Antibody Fv mutations at the interface with bacterial Killer protein

The target is Killer protein from bacteria, possibly just one domain of it. The site combines a helical stretch, the loop that follows it and part of a nearby strand, and the binder is an antibody Fv.

Target sequence: MIKSLKHKGLEEFFNSGSTRGIQAAHANKLRMQLAALDTATVIEDMNIPGYRLHPLKGDRKGLWSITVNGNWRVTFEFTDGNVYIVNYEDYH

Starting Fv: VH: QITLKESGPTLVKPTQTLTLTCTFSGFSASDASFLVSWIRQPPGKALEWLALIMRYMPNYNNPSLKSRLTVTKDTSKNQVVLTMTNMDPVDTATYYCARTEANIGFTYWGQGTLVTVSS VL: DIQMTQSPSSLSTSVGDRVTITCRASQGIDDDLAWYQQKPGKAPKLLIYEASSLYSGVASRFSGSGSGTDFTFTISSLQPEDVATYFCQQDLDFPLTFGQGTKLEIK

Modelled complex:
């Protein structure tokens, strides 16, 4: 279950469906990715085609990443079936 | 040994509802990495992916089928069920279920079942 | 949706020849591409995944290359048992989509 989001526009999208703070072209995939994050009970549940689930390293250790499209990622912490600090970022 | 098998009617009349069952073994619908897809192939045409069924998360359905398509699973029987409403002759195809592995593909396929839609 | 276009649509060649089939995606898919073989009356069989990785148990005469939008599937030396239709499939985004297929025959 998603317990917290870091990105304000993504949080607004998750709570209300408003695309004001995200790229509108990502809306359908983000909706599916957020639904999966909200439902997942173990991290392997996020191992879905095209998501390229992987752990982050170094200063970002403890976070996971999934691909939205192109360079865009959703990153999050996953602990005991809950998802924290969900972020939506351009990976360059 | 991983196997999948499709079962159900082979002849359906237009407007009727199709129900197909995929029975599989060698892996479990309760496995964390469980992914099964329904895929169809009209005679002499390209394959069309229909749906992805996951352990507990919402299924992904091909939007080209809109609300006609429902997929469910029975974890205790290792079965996945395809239901498709308002069948039309254009839906005549061989229907497959396949084990899906993320970022690899459809690694194990059932033998397929031909469903003919005609009056 | 991501459209996959294969070329050629059909190909007739001799045992021992090198066979090349191409697949083009309508947008970049990185290396999220698989190749399948389908013999008449049979289910498809996975040959290549992640554009270039040979799937377990697949003969080494099969290979794949490419990234982004342009992909190539190669049979280094055609064998009689390779008569089939070959499909590419993108594994990046939903709906998952297949190429139209290339029918390979031996003359």
């Amino acid at each position: 279950m998603i317990k917290s989001l870091k990105h304000k526009g993504l949080e607004e999208f998750f709570n209300s469906g408003s695309t004001r703070g995200i790229q509108a072209a990502h809306a359908n995939k983000l909706r599916m990715q957020l639904a999966a994050l909200d439902t997942a009970t173990v991290i392997e549940d996020m191992n879905i085609p095209g998501y390229r689930l992987h752990p982050l390293k170094g200063d970002r250790k403890g976070l996971w990443s999934i691909t939205v499209n192109g360079n865009w990622r959703v990153t999050f912490e996953f602990t005991d079936g809950n998802v924290y600090i969900v972020n939506y970022e351009d990976y360059h | 040994q991983i196997t999948l098998k499709e079962s159900g009617p082979t002849l359906v009349k237009p407007t009727q509802t199709l129900t197909l069952t995929c029975t599989f073994s060698g892996f479990s619908a309760s496995d964390a990495s469980f992914l099964v897809s329904w895929i169809r192939q009209p005679p002499g045409k390209a394959l069309e992916w229909l749906a992805l069924i996951m352990r507990y998360m919402p299924n992904y359905n091909n939007p080209s089928l809109k609300s006609r398509l429902t997929v469910t699973k029975d974890t205790s029987k290792n079965q996945v069920v395809l239901t498709m409403t308002n069948m039309d002759p254009v839906d005549t195809a061989t229907y497959y279920c396949a084990r899906t592995e993320a970022n690899i593909g459809f690694t194990y396929w059932g033998q397929g079942t031909l469903v003919t839609v005609s009056s | 949706d991501i459209q996959m276009t294969q070329s050629p649509s059909s190909l007739s060649t001799s045992v021992g020849d090198r066979v090349t089939i191409t697949c083009r995606a309508s947008q970049g898919i990185d290396d999220d591409l698989a190749w399948y073989q389908q013999k008449p009356g049979k289910a498809p069989k996975l040959l290549i995944y992640e554009a270039s990785s040979l799937y377990s148990g697949v003969a080494s005469r099969f290979s794949g290359s490419g990234s982004g939008t342009d992909f190539t599937f190669t049979i280094s030396s055609l064998q009689p048992e390779d008569v089939a239709t070959y499909f590419c499939q993108q594994d990046l985004d939903f709906p998952l989509t297949f190429g139209q297929g290339t029918k390979l025959e031996i003359k």

Every structure and binding outcome here is computed, not measured. Numbering is sequential along each chain. Residues labelled heavy or light belong to the antibody, and all others to the target. Each mutant is made from the current lead, initially the starting Fv, and compared with it.

Heavy A102Y replaces a CDR-H3 alanine that nestles against target loop residues N47, I48 and P49. The mutation seems to diminish predicted affinity sharply. The mutant cannot be placed on the target with confidence, so its contacts are unknown, but the ring probably needs more room than the loop allows.

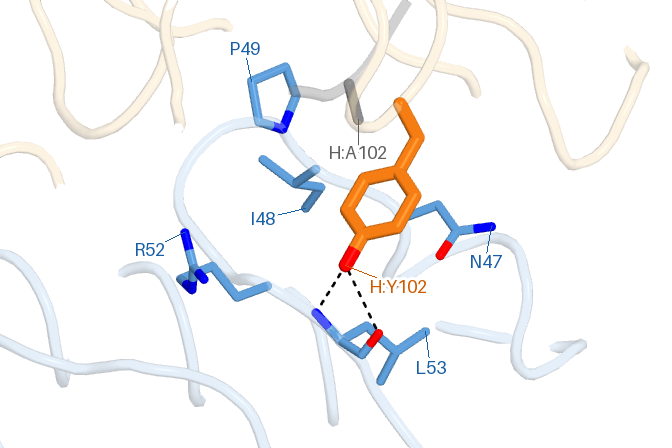
Heavy A102Y near N47, I48, P49, R52 and L53, with the old side chain gray, the new one orange and target residues blue. The close-ups each come from a single predicted structure, whose polar contacts are dashed; the text goes by what most predictions agree on, which may be fewer bonds.

Heavy A102L changes the same alanine, together with light D30Y at a CDR-L1 aspartate that grazes R52. The result is predicted to be a far looser binder than the current lead. Again no reliable pose emerges. Crowding by leucine is plausible, though the two mutations cannot be judged separately.

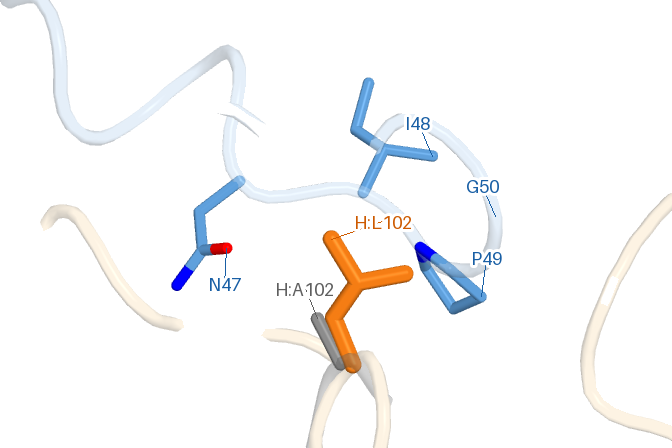
Heavy A102L, laid onto the earlier design's pose, with N47, I48, P49 and G50.

Heavy A32N alters a CDR-H1 alanine at the fringe of V42, E44 and D45, while heavy R55K replaces a CDR-H2 arginine that hydrogen-bonds to T41 and forms a salt bridge with D45. The predicted consequence is preserved binding, and the current lead stays. The asparagine rests against E44, but the lysine finds no steady partner. Heavy Y56 gains contact with D45 and heavy M57 leaves I48, so gains and losses may cancel.

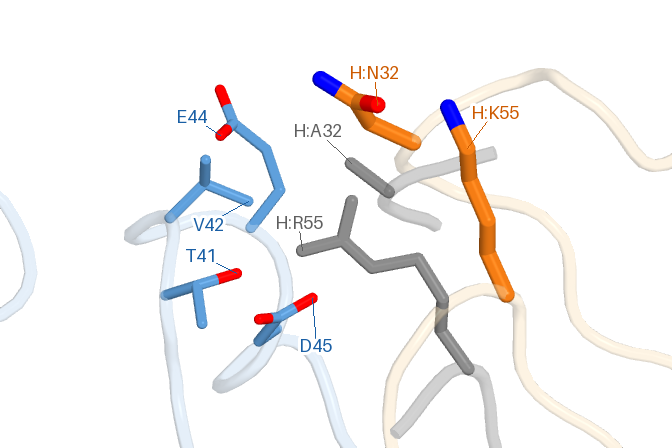
Heavy A32N and heavy R55K with T41, V42, E44 and D45.

Heavy A102T makes a smaller addition to the alanine against N47, I48 and P49. It seems to lower predicted affinity, and the pose is uncertain. With tyrosine, leucine and now threonine all appearing in poorer mutants, the likely reading is that little more than a methyl group fits here.

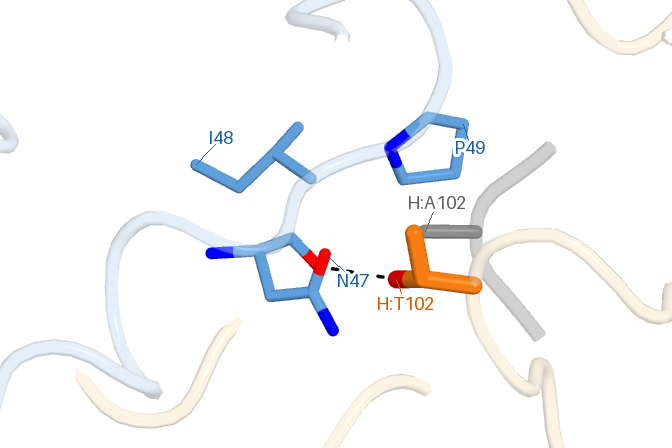
Heavy A102T with N47, I48 and P49.

Heavy Y56S shrinks a CDR-H2 tyrosine that only brushes T39 and T41. This mutant is modelled as a tighter binder and becomes the current lead. The serine hydrogen-bonds to D45, while light D93 meets K29 and heavy M57 loses I48. A short side chain probably puts its hydroxyl within reach of the carboxylate, where the long ring had little to do.

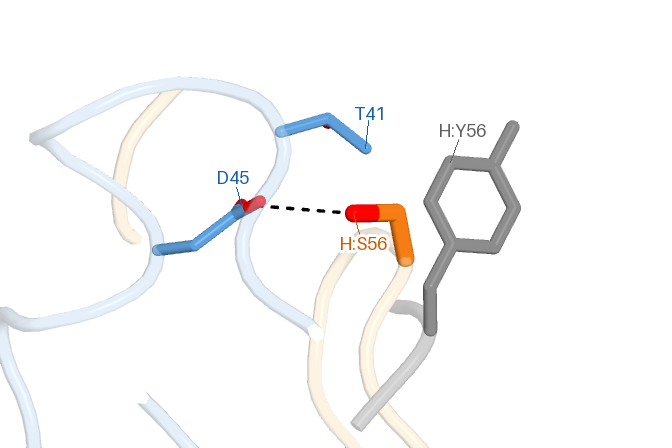
Heavy Y56S with T41 and D45.

Heavy M54I exchanges a CDR-H2 methionine lying against I48 for a branched hydrophobe. Binding is expected to hold about level, and the mutation is not carried forward. Isoleucine hardly reaches I48, light L92 and light D93 lose K29, and light F94 loses M32. The contacts do not explain why these losses cost so little.

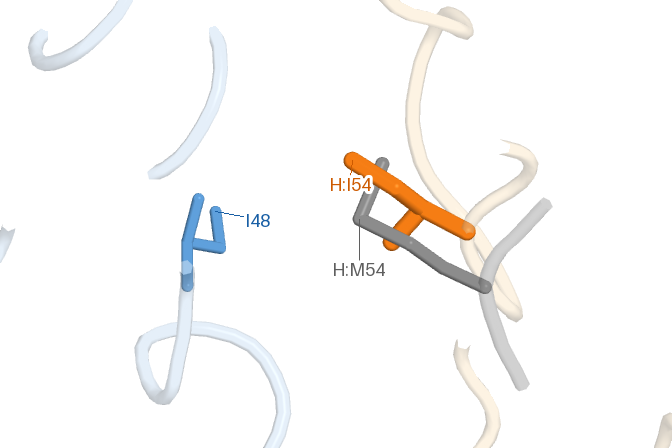
Heavy M54I with I48.

Light F94M removes a CDR-L3 ring that covers M32, I48 and P49. It seems to diminish modelled affinity. Methionine only skims I48, P49 and Y51, and light D93 loses K29, although heavy M57 picks up I48 and light L96 picks up P49. A broad, rigid ring likely fills this hydrophobic patch better than a flexible chain.

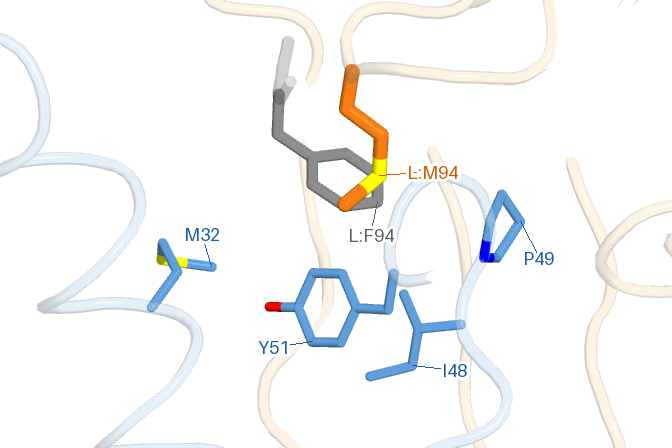
Light F94M with M32, I48, P49 and Y51.

Heavy Y60A trims a CDR-H2 tyrosine that leans on M32. The mutant is predicted to bind about as tightly as the current lead, which is retained. Alanine makes only glancing contact with M32, and light D93 parts from K29. This ring appears dispensable, perhaps because light F94 also covers M32.

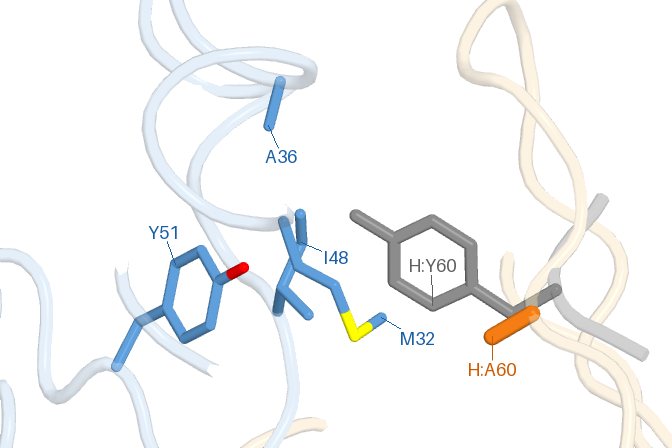
Heavy Y60A with M32, A36, I48 and Y51.

Heavy L52Y enlarges a CDR-H2 leucine at the edge of P49, and light D30K reverses the charge of an aspartate that hydrogen-bonds to the G70 backbone. The computed consequence is greatly weakened binding. Lysine keeps that bond but sits near the positive R73, while tyrosine scarcely engages I48 and P49. Light D93 loses K29 and light F94 loses M32. Charge repulsion, a poorly fitting ring or both could be responsible.

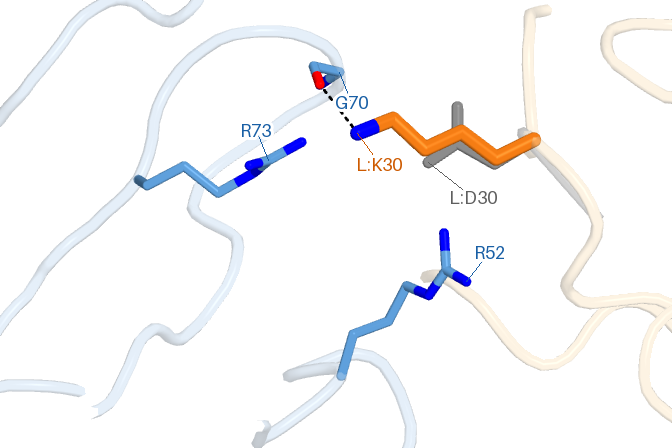
Light D30K, with the old binder laid onto the new pose, near R52, G70 and R73.

Heavy L35P replaces a CDR-H1 leucine in contact with P49. Predicted affinity seems to fall. Proline merely grazes N47, and K29 loses both its hydrogen bond to the light L92 backbone and its contact with light D93. Besides giving up hydrophobic contact, proline may distort the local backbone.

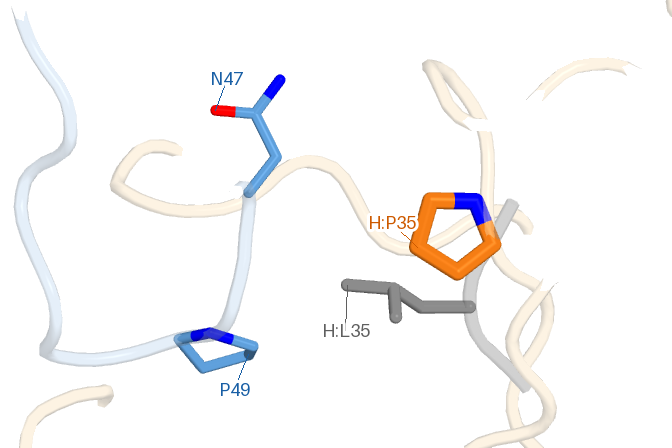
Heavy L35P with N47 and P49.

Light D91S changes a CDR-L3 aspartate whose backbone hydrogen-bonds to the backbone of G50. The result is a far tighter binder in the prediction, and it becomes the current lead. The same bond persists and no new contact appears, so the contacts do not explain the gain. One possibility is that serine avoids the cost of burying an unpaired charge beside the target loop.

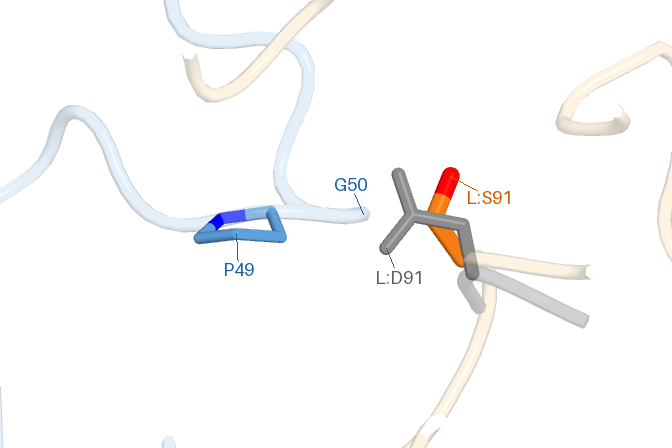
Light D91S with P49 and G50.

Heavy R55S removes the arginine that pairs with D45. The expected consequence is preserved binding, and the arginine stays in the current lead. Serine makes no lasting contact with the target. As the lysine mutant also suggests, this salt bridge may add little, which is common when water competes for both charges.

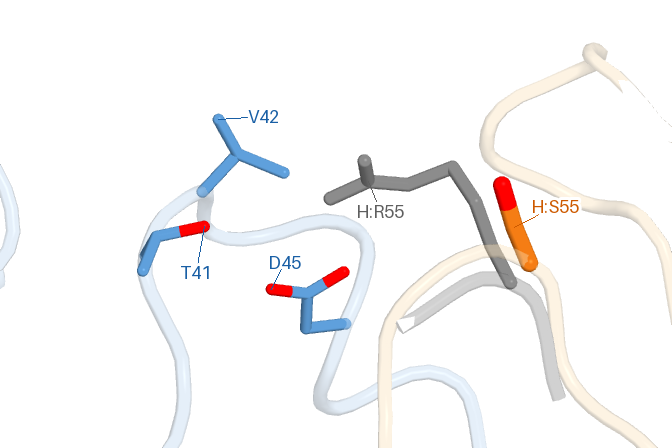
Heavy R55S with T41, V42 and D45.

Heavy N103S shortens a CDR-H3 asparagine that lightly touches N47 and R52. It seems to reduce computed affinity. Serine has no steady target contact, heavy L52 loses P49 and light D30 loses its bond to G70, though heavy R55 gains one to T41. The asparagine may matter indirectly, by helping to position the surrounding loops.

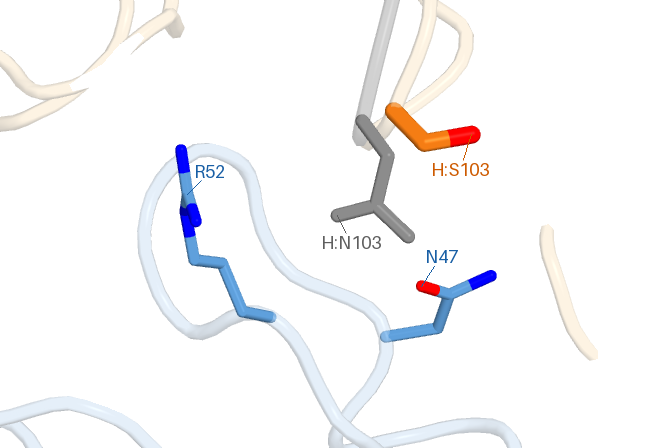
Heavy N103S with N47 and R52.

Light D32F replaces a CDR-L1 aspartate salt-bridged to R52, and light D93N neutralizes a CDR-L3 aspartate now only marginally touching K29. This mutant is predicted to bind more tightly, and both mutations enter the current lead. The phenylalanine lies across G50, R52 and T67, the light D31 backbone gains a hydrogen bond to R52, and the asparagine remains at the edge of K29. The ring's broader contact is a plausible reason, but neither mutation is tested alone.

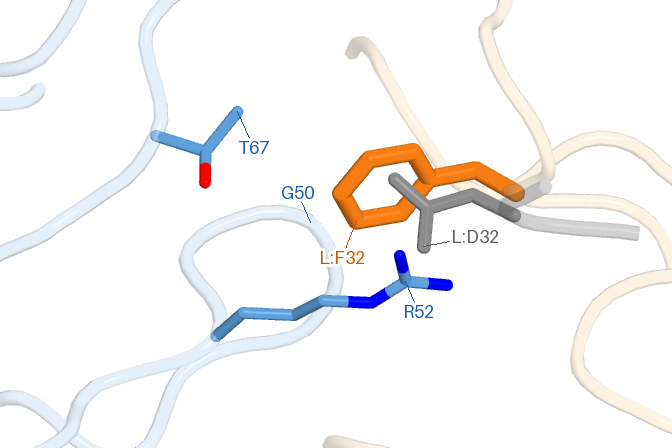
Light D32F with G50, R52 and T67.

Heavy L52I changes the leucine now resting on P49, while light F94H puts a polar ring in place of the phenylalanine over M32, I48 and P49. The modelled consequence is weakened binding. Isoleucine still contacts P49. Histidine keeps M32 and hydrogen-bonds to the P49 backbone, but gives up the packing against I48 and P49. Lost hydrophobic cover would agree with light F94M, though the heavy mutation may contribute.

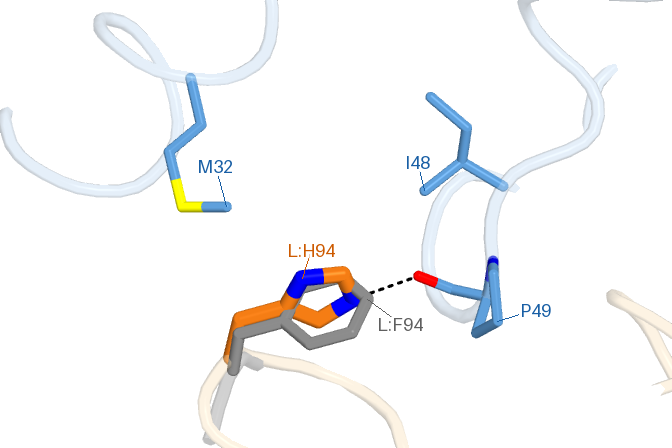
Light F94H with M32, I48 and P49.

The best design overall carries heavy Y56S with light D32F, light D91S and light D93N, and is predicted to bind far better than the starting Fv.

Final Fv: VH: QITLKESGPTLVKPTQTLTLTCTFSGFSASDASFLVSWIRQPPGKALEWLALIMRSMPNYNNPSLKSRLTVTKDTSKNQVVLTMTNMDPVDTATYYCARTEANIGFTYWGQGTLVTVSS VL: DIQMTQSPSSLSTSVGDRVTITCRASQGIDDFLAWYQQKPGKAPKLLIYEASSLYSGVASRFSGSGSGTDFTFTISSLQPEDVATYFCQQSLNFPLTFGQGTKLEIK

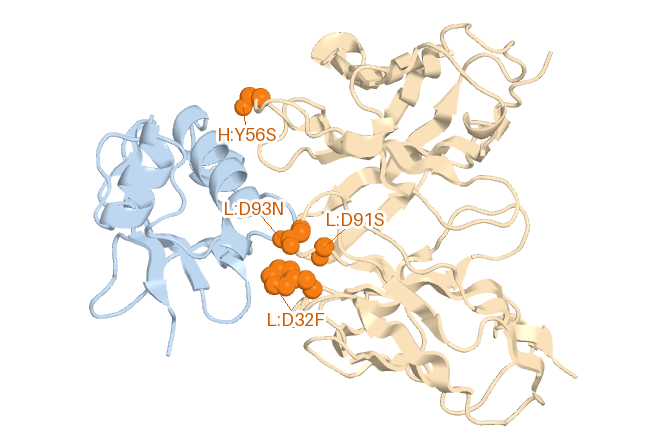
The whole final complex, with the target pale blue, the binder pale orange and side chains that differ from the start as orange spheres.

The predictions favor a close, largely uncharged fit around the target loop from N47 to G50. That means alanine at heavy 102, leucine at heavy 35, phenylalanine at light 94, and serine rather than aspartate at light 91, where the backbone supplies the hydrogen bond. On one flank they favor a short hydroxyl side chain at heavy 56 for D45. On the other they favor an aromatic ring at light 32 against R52, at least alongside asparagine at light 93, with light D31 still providing a salt bridge. Heavy 54, 55 and 60 tolerate the replacements tried.

The predictions argue against extra bulk at heavy 102, proline at heavy 35, shortening heavy N103 and replacing the light F94 ring. They also disfavor tyrosine at heavy 52 combined with a positive charge at light 30, close to the target's R73.